A tryptophan on a helix of the BON domain-containing protein from Acidimicrobiales is the most distinctive residue of the site considered here.

The target sequence is: MRYEIHVDERIGASSSEWFDGMHITSGSEGTTIAGDVADQSALHGLLDRVRDFGLTVVSVTRVDPDPKERS

The starting antibody Fv is: VH: QVQLQQSGAEVKKPGSSVKVSCKASGGSVNRGVVSWVRQAPGQGLEWMGGIIRTRGTANYAQKFQGRVTITADESTSTAYMELSSLRSEDTAVYYCAQPNLSNPFNLYWGKGTLVTVSS VL: SYVLTQPPSASGTPGQRVAISCSGSNSKVLSRGVHWYQQLPGAAPKLLIYSNNKRPSGVPDRFSGSNSGTSASLAISRLQSEDEADYYCAAYGDNPSVMVFGGGTKVTVL

Co-folded model of the target and the binder:
Amino acid sequence: MRYEIHVDERIGASSSEWFDGMHITSGSEGTTIAGDVADQSALHGLLDRVRDFGLTVVSVTRVDPDPKERS
Amino acid sequence: QVQLQQSGAEVKKPGSSVKVSCKASGGSVNRGVVSWVRQAPGQGLEWMGGIIRTRGTANYAQKFQGRVTITADESTSTAYMELSSLRSEDTAVYYCAQPNLSNPFNLYWGKGTLVTVSS
Amino acid sequence: SYVLTQPPSASGTPGQRVAISCSGSNSKVLSRGVHWYQQLPGAAPKLLIYSNNKRPSGVPDRFSGSNSGTSASLAISRLQSEDEADYYCAAYGDNPSVMVFGGGTKVTVL
Repeated sequence: MRYEIHVDERIGASSSEWFDGMHITSGSEGTTIAGDVADQSALHGLLDRVRDFGLTVVSVTRVDPDPKERS
Repeated sequence: QVQLQQSGAEVKKPGSSVKVSCKASGGSVNRGVVSWVRQAPGQGLEWMGGIIRTRGTANYAQKFQGRVTITADESTSTAYMELSSLRSEDTAVYYCAQPNLSNPFNLYWGKGTLVTVSS
Repeated sequence: SYVLTQPPSASGTPGQRVAISCSGSNSKVLSRGVHWYQQLPGAAPKLLIYSNNKRPSGVPDRFSGSNSGTSASLAISRLQSEDEADYYCAAYGDNPSVMVFGGGTKVTVL
């Protein structure tokens, strides 16, 4: 499952090592942390890491056209 | 821009305790990780422990387990390190450090707090 | 317990290459990456190399790093007098609040 986590803060790409190697894109409106997430346990682990750094979650979005196409 | 302001130098007797403060200020106040590192005269850097402020969870180096307590006060953006049962070998500069959001391995460092333990 | 071990000293003459090893008590401690800090006398440590081999902006390219999985290394090529300092390897544990430093290596420029 592909997820996008948007936070308010600007963080550097080197932070990806703490976010399972996910892709980090920063801009004037904050940061998007994006990539494939194996399961719900992995998603909660990413959110725990966001909390560990004191980041402010704006959104968590699953990005796929149709869940049934992947089963 | 984050600045880490530490409490002033202290002179302590053996067997007593010291509590060093570290206040984050400037720019956005970091709610994340605070690490405590000491350096005795002529010696290397020694990690003592750290806290995840947003969880209140502290972790300690085995050497200091039982003598060190690391806490944080969210209302004042201040972290504390308390070291008990002081001995002369605890004479050191005590630093707090926090991750930089641009590069979490490029730490912001406090200026250090000299703690001298003598009789 | 994680332990990082460095030689206590290293030396070279200007223009030479000096390498500093960093070995871990187990293979897991090096698997999250090794970071290197330079400490000049009276100063706070400065990040020199992160994630084994990456150089932050402003660090000269004569500083390089590597990690074989069992040992990490910092290399200083074209050694200069201002490179005389203490150098520390560091690694993180399971979360960003858990870290360890090597014992440090004093580099002397002869």

That tryptophan, W18, forms a hydrophobic patch with F53, bordered by the E9–G12 loop and by the charged helical residues D48, R49, R51 and D52. Binder residues are marked HC (heavy chain) or LC (light chain), target residues have no prefix, and each chain is numbered sequentially. All structures and binding effects described here are computed rather than measured. Each mutant is built on and compared with the template, the best design so far.

In HC G32T/P104Y with LC S51N, the original HC P104 rests against S14, S15, W18 and F53, HC G32 grazes D52–G54, and LC S51 contacts E17. The mutant is a far poorer predicted binder. No reliable pose emerges, so contacts cannot explain the result, though tyrosine may be too large for the proline's place.

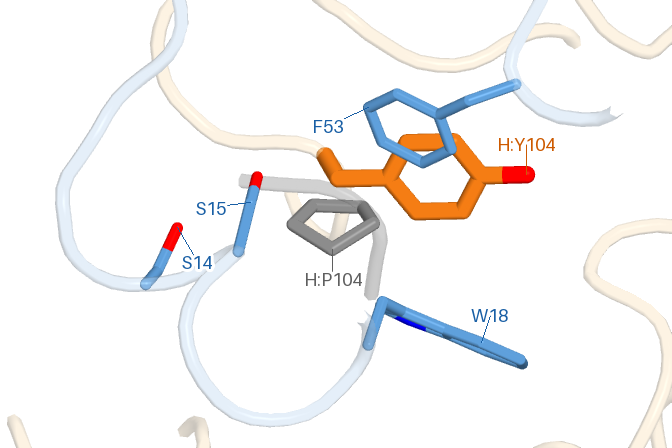
HC P104Y, with the old side chain gray, the new one orange, and target residues S14, S15, W18 and F53 blue. Only one of the repeated predictions is pictured each time, with dashes for its possible hydrogen bonds; a bond that most other predictions lack is treated as absent in the text.

HC I52N with LC S51N/P96Y alters the HC I52 contact with D52, the LC S51 contact with E17, and the seat of LC P96 among W18, R49, D52 and F53. The modelled interface deteriorates sharply. HC N52 hydrogen-bonds to the R51 backbone, but LC Y96 misses F53 and HC P99 also leaves it, suggesting that poorer hydrophobic coverage contributes.

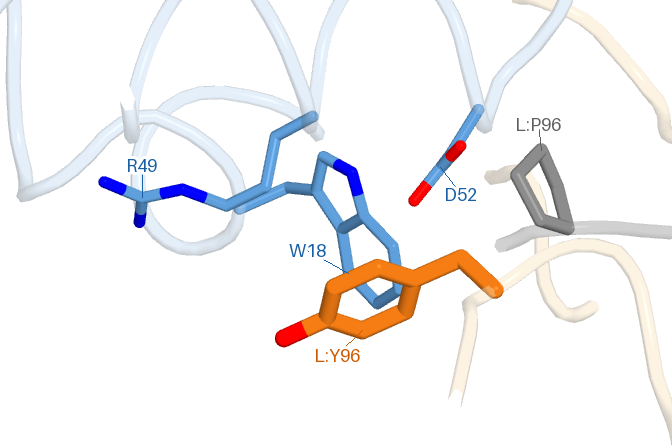
LC P96Y beside W18, R49 and D52, with the old binder superimposed on the new pose.

HC L101I/S102T/F105V falls within CDR-H3, where HC L101 contacts E9 and I11 and pairs with the G12 backbone, the HC S102 backbone bonds to S14, and HC F105 covers E17 and W18. This mutant greatly underperforms in silico. The G12 bond passes to HC T102, HC V105 scarcely reaches W18, and HC P104 loses S14 and W18. Uncovering the tryptophan is a plausible cost.

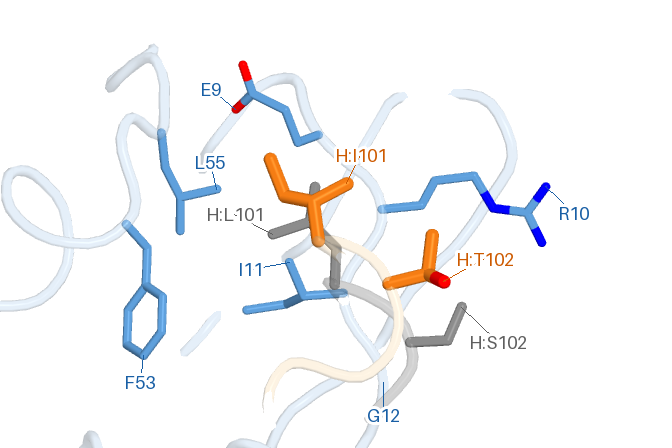
HC L101I/S102T with the E9–G12 loop, F53 and L55.

HC R31H/R55N with LC P96I replaces HC R31, which brushes G54, HC R55, which forms salt bridges with D48 and D52, and the proline on the hydrophobic patch. Predicted binding is much poorer. HC N55 only skims R51, LC I96 lacks the R49 contact, and CDR-H3 loses hydrogen bonds to S14. Asparagine is probably too short to reach the aspartates.

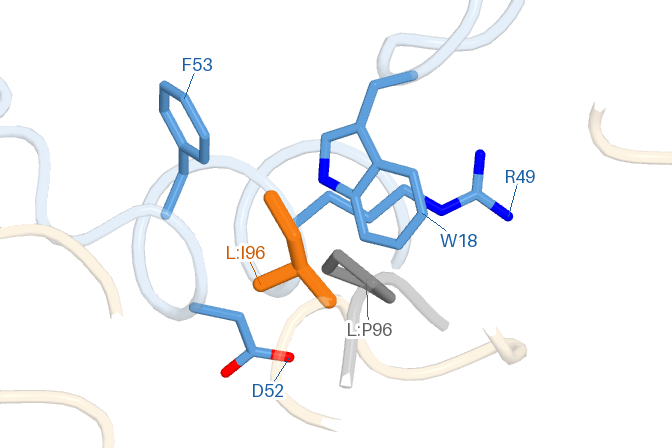
LC P96I with W18, R49, D52 and F53.

HC G32I/P99I with LC P96I surrounds F53, which both prolines contact and the glycine lightly touches. The modelled interface deteriorates severely. HC I32 meets F53, but HC I99 makes no stable contact, and the pose shifts, separating HC I52 from D52 and HC T54 from R51. The prolines may help hold their loops in register.

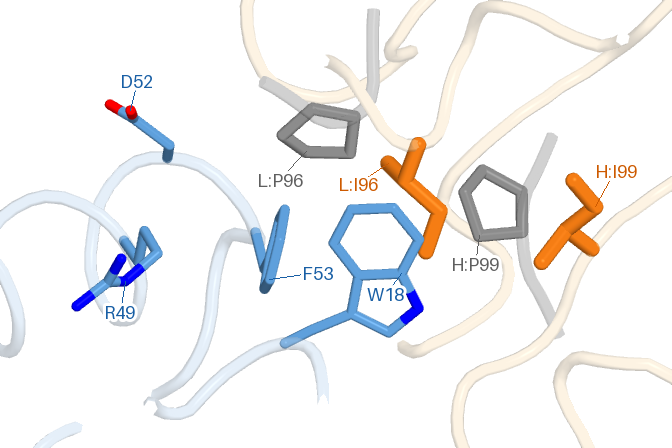
LC P96I and HC P99I near W18, R49, D52 and F53.

HC G32V with LC Y50S changes the same glycine beside F53 and a framework tyrosine lying against S14. The result is a far poorer predicted binder. HC V32 gains packing with F53 and G54, while LC S50 loses the target and CDR-H3 loses backbone bonds to G12 and S14. Either substitution could be unsettling that loop.

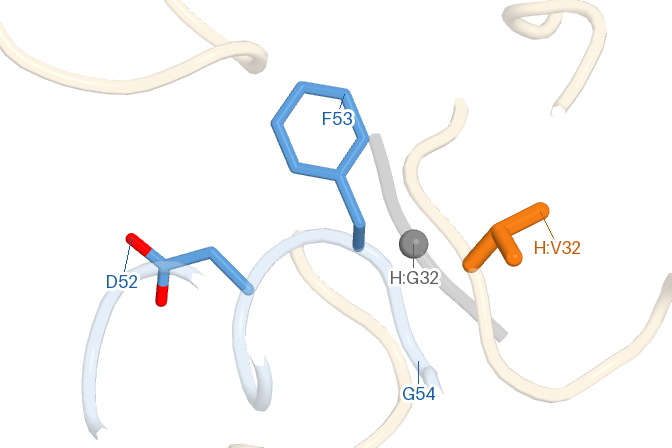
HC G32V beside D52, F53 and G54.

In HC L101S with LC N95E, the original leucine lies against E9 and I11, and the asparagine is at the edge of W18 and R49. The mutant underperforms in silico. HC S101 keeps the G12 backbone bond without the side-chain packing, and LC E95 stays peripheral, so the missing leucine is the likelier cause.

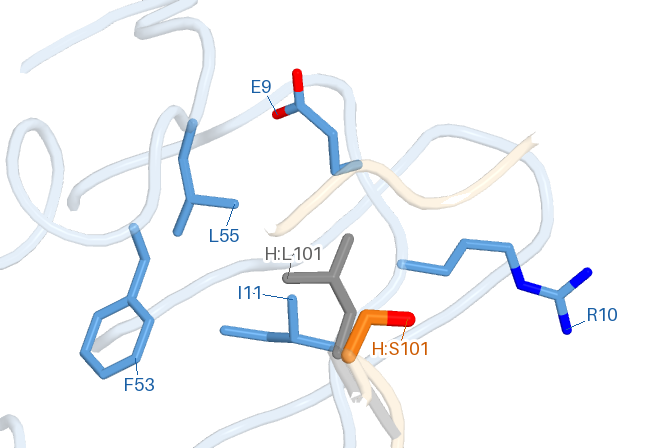
HC L101S with E9, R10, I11, F53 and L55.

HC R31Q with LC Y50H/P96I revisits residues near G54, on S14 and on the hydrophobic patch, respectively. The modelled interface deteriorates. LC H50 retains S14, but LC I96 holds only W18 and D52, and HC hydrogen bonds to D48 and S14 disappear. These scattered losses may add up.

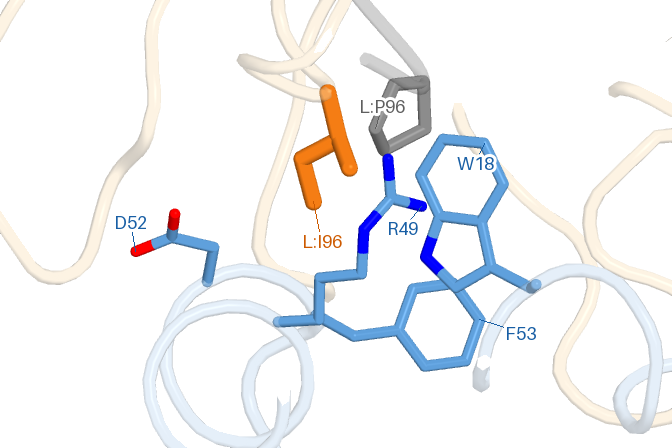
LC P96I against the region of W18, R49, D52 and F53.

HC T54I/L101W with LC Y50D replaces a threonine bonded to the R51 backbone, the leucine on E9 and I11, and the tyrosine on S14. It underperforms by a wide margin in silico. HC W101 reaches I11, F53 and L55, and LC D50 bonds to S14, but HC I54 has no hydroxyl for R51. HC R55 and HC S102 also lose hydrogen bonds, which the new contacts apparently cannot offset.

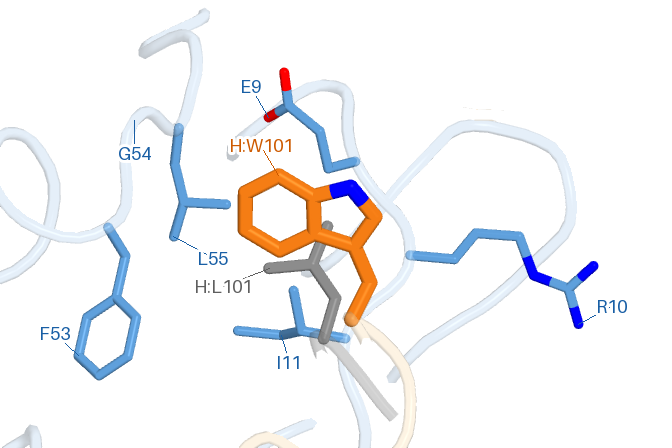
HC L101W between E9–I11 and F53–L55.

HC N103Y with LC S51K exchanges an asparagine hydrogen-bonded to S14 and the serine touching E17. This is a poorer predicted binder. LC K51 forms a salt bridge with E17, but HC Y103 only grazes S14, HC P104 leaves F53, and HC R55 loses its hydrogen bond and packing with D48. The added charge pair seems insufficient compensation.

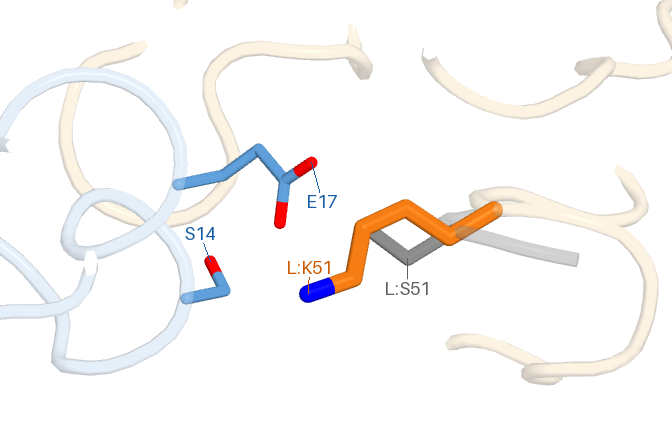
LC S51K with S14 and E17.

In HC S102E/N106D with LC R32L, the original HC S102 bonds to S14 through its backbone, HC N106 has no stable contact, and LC R32 just reaches E17 and W18. The modelled interface improves, and this mutant becomes the template. The HC E102 backbone bonds to both G12 and S14, LC L32 settles against E17 and W18, and HC D106 remains off the target. Nonpolar cover for the tryptophan and added backbone pairing may both help, but no substitution is tested alone.

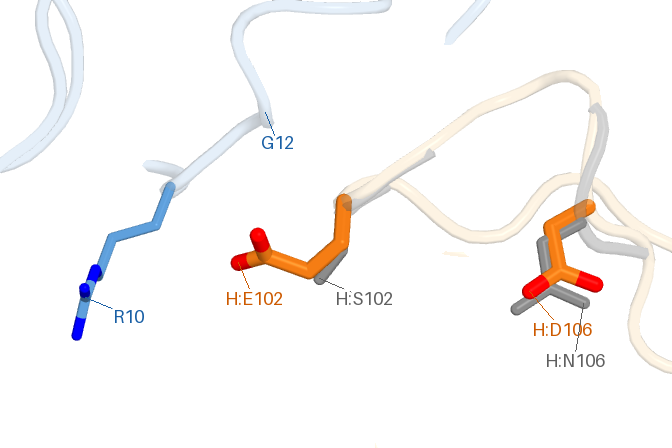
HC S102E/N106D shown with R10 and G12.

On this template, HC N103S with LC Y92A shortens an asparagine bonded to S14 and a tyrosine lying on W18. Predicted binding is far poorer. LC A92 still meets W18, but HC S103 hardly touches S14, and HC R55 loses its D48 salt bridge. The smaller side chains probably give less support, despite a new salt bridge between HC E102 and R10.

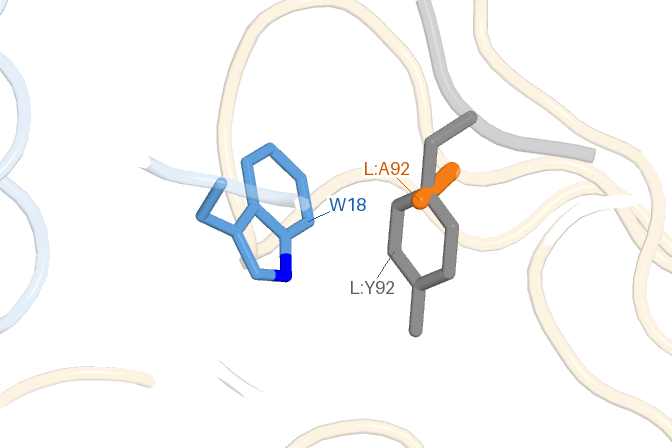
LC Y92A beside W18.

HC I52V/L101Y with LC D94W involves the isoleucine on D52, the leucine now contacting E9, I11 and L55, and an aspartate whose backbone bonds to R49. The modelled interface deteriorates greatly. HC Y101 keeps the leucine's contacts and adds a bond to the F53 backbone, but HC V52 recedes from D52, and LC W94 contacts R49 as LC P96 loses it. The cost may lie along the charged helix.

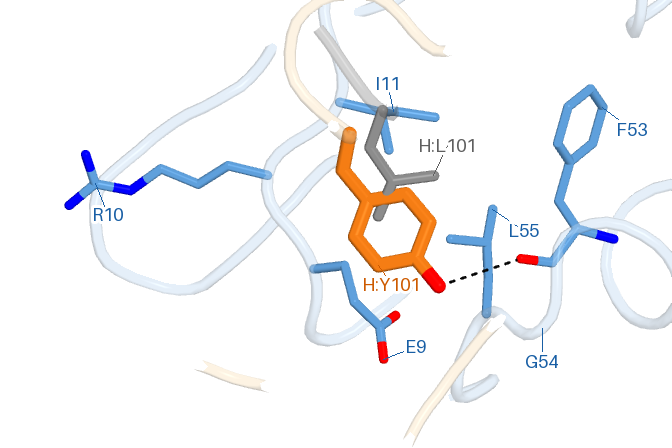
HC L101Y with E9–I11 and F53–L55.

HC R55Y/P104L replaces the arginine that pairs with D48 and D52, close to the like-charged R51, and the proline on S15, W18 and F53. The mutant strongly outperforms the template in silico and takes its place. HC Y55 hydrogen-bonds to D52 and the D48 backbone. HC L104 extends to I11 and F19 and makes backbone bonds to S15 and W18, although HC L101 gives up I11 and L55. Leucine plausibly fills the hydrophobic recess without the bulk of the earlier tyrosine, and unlike proline it offers a backbone NH. Relief of repulsion from R51 may also contribute.

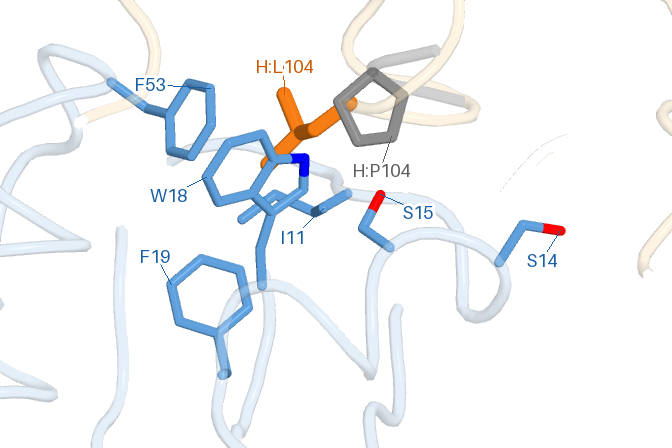
HC P104L among I11, S14, S15, W18, F19 and F53.

HC G32Q/Y55R changes the glycine bordering D52–G54 and the tyrosine bonded to D48 and D52. Predicted binding is essentially unchanged, and the template is retained. HC Q32 contacts F53 and G54, while HC R55 recovers its salt bridges and its proximity to R51. This suggests that HC P104L supplies much of the preceding gain, although the glutamine could mask a cost of the reversion.

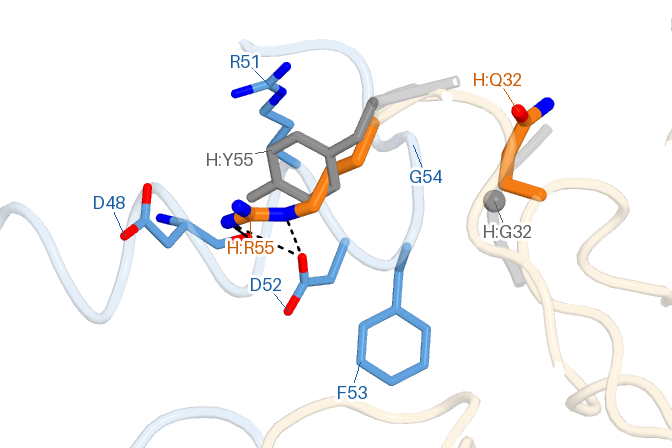
HC G32Q/Y55R with D48, R51, D52, F53 and G54.

HC N103Y with LC S51G replaces an asparagine now resting on S14 and a serine marginally touching E17. It is a much poorer predicted binder. HC Y103 still meets S14, but LC G51 loses the target, HC L101 loses its G12 bond, and HC L104 its packing with W18. Both mutants carrying HC N103Y underperform, hinting that the ring disturbs CDR-H3, though neither isolates it.

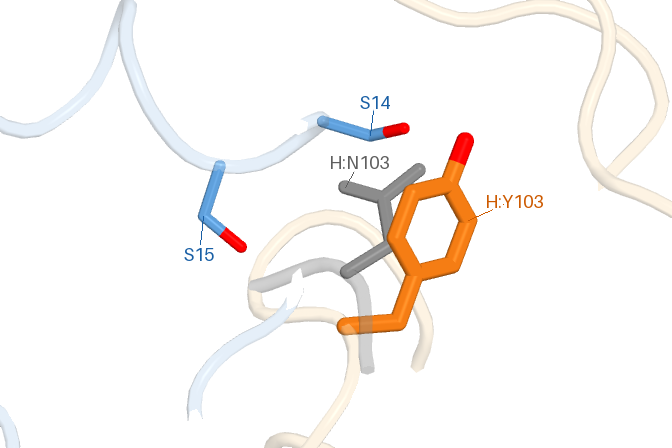
HC N103Y beside S14 and S15.

The best design overall carries HC R55Y/S102E/P104L/N106D and LC R32L. It is a far better predicted binder than the starting Fv, with a confidently modelled interface.

Its sequence is: VH: QVQLQQSGAEVKKPGSSVKVSCKASGGSVNRGVVSWVRQAPGQGLEWMGGIIRTYGTANYAQKFQGRVTITADESTSTAYMELSSLRSEDTAVYYCAQPNLENLFDLYWGKGTLVTVSS VL: SYVLTQPPSASGTPGQRVAISCSGSNSKVLSLGVHWYQQLPGAAPKLLIYSNNKRPSGVPDRFSGSNSGTSASLAISRLQSEDEADYYCAAYGDNPSVMVFGGGTKVTVL

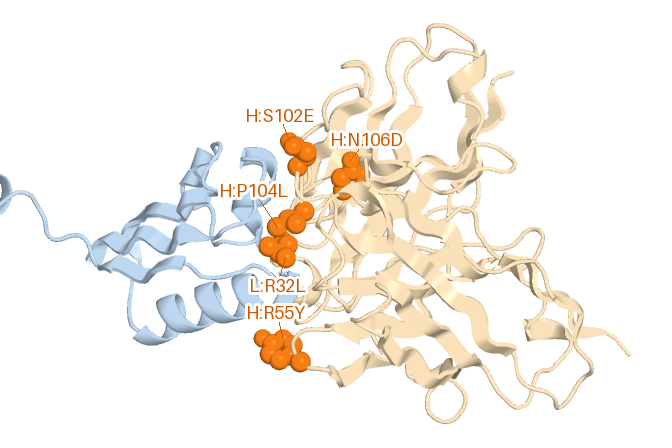
The final complex, with the target pale blue, the binder pale orange, and side chains that differ from the start as orange spheres.

The predictions favor a binder that encloses W18 and F53 in hydrophobic side chains. Leucine at HC 104 reaches both, along with I11 and F19. HC F105, LC Y92 and LC L32 surround W18, HC V33 and HC P99 cover F53, and LC P96 spans the pair. On one flank, the favored designs keep HC L101 paired with the G12 backbone and HC N103 and LC Y50 against S14, while LC K54 supplies a positive charge for E17. On the other, they keep HC I52 against D52, the HC T54 hydroxyl at the R51 backbone, and a long hydrogen-bonding side chain, tyrosine or arginine, at HC 55.

Because the substitutions come in combinations, the cautions are provisional. The predictions disfavor replacing HC P99 or LC P96, shrinking the aromatics around W18, exchanging HC L101, and placing tyrosine at HC 103 or HC 104 or a β-branched residue at HC 32. An extra salt bridge or larger side chain is not expected to help if the existing packing and backbone hydrogen bonds are lost with it.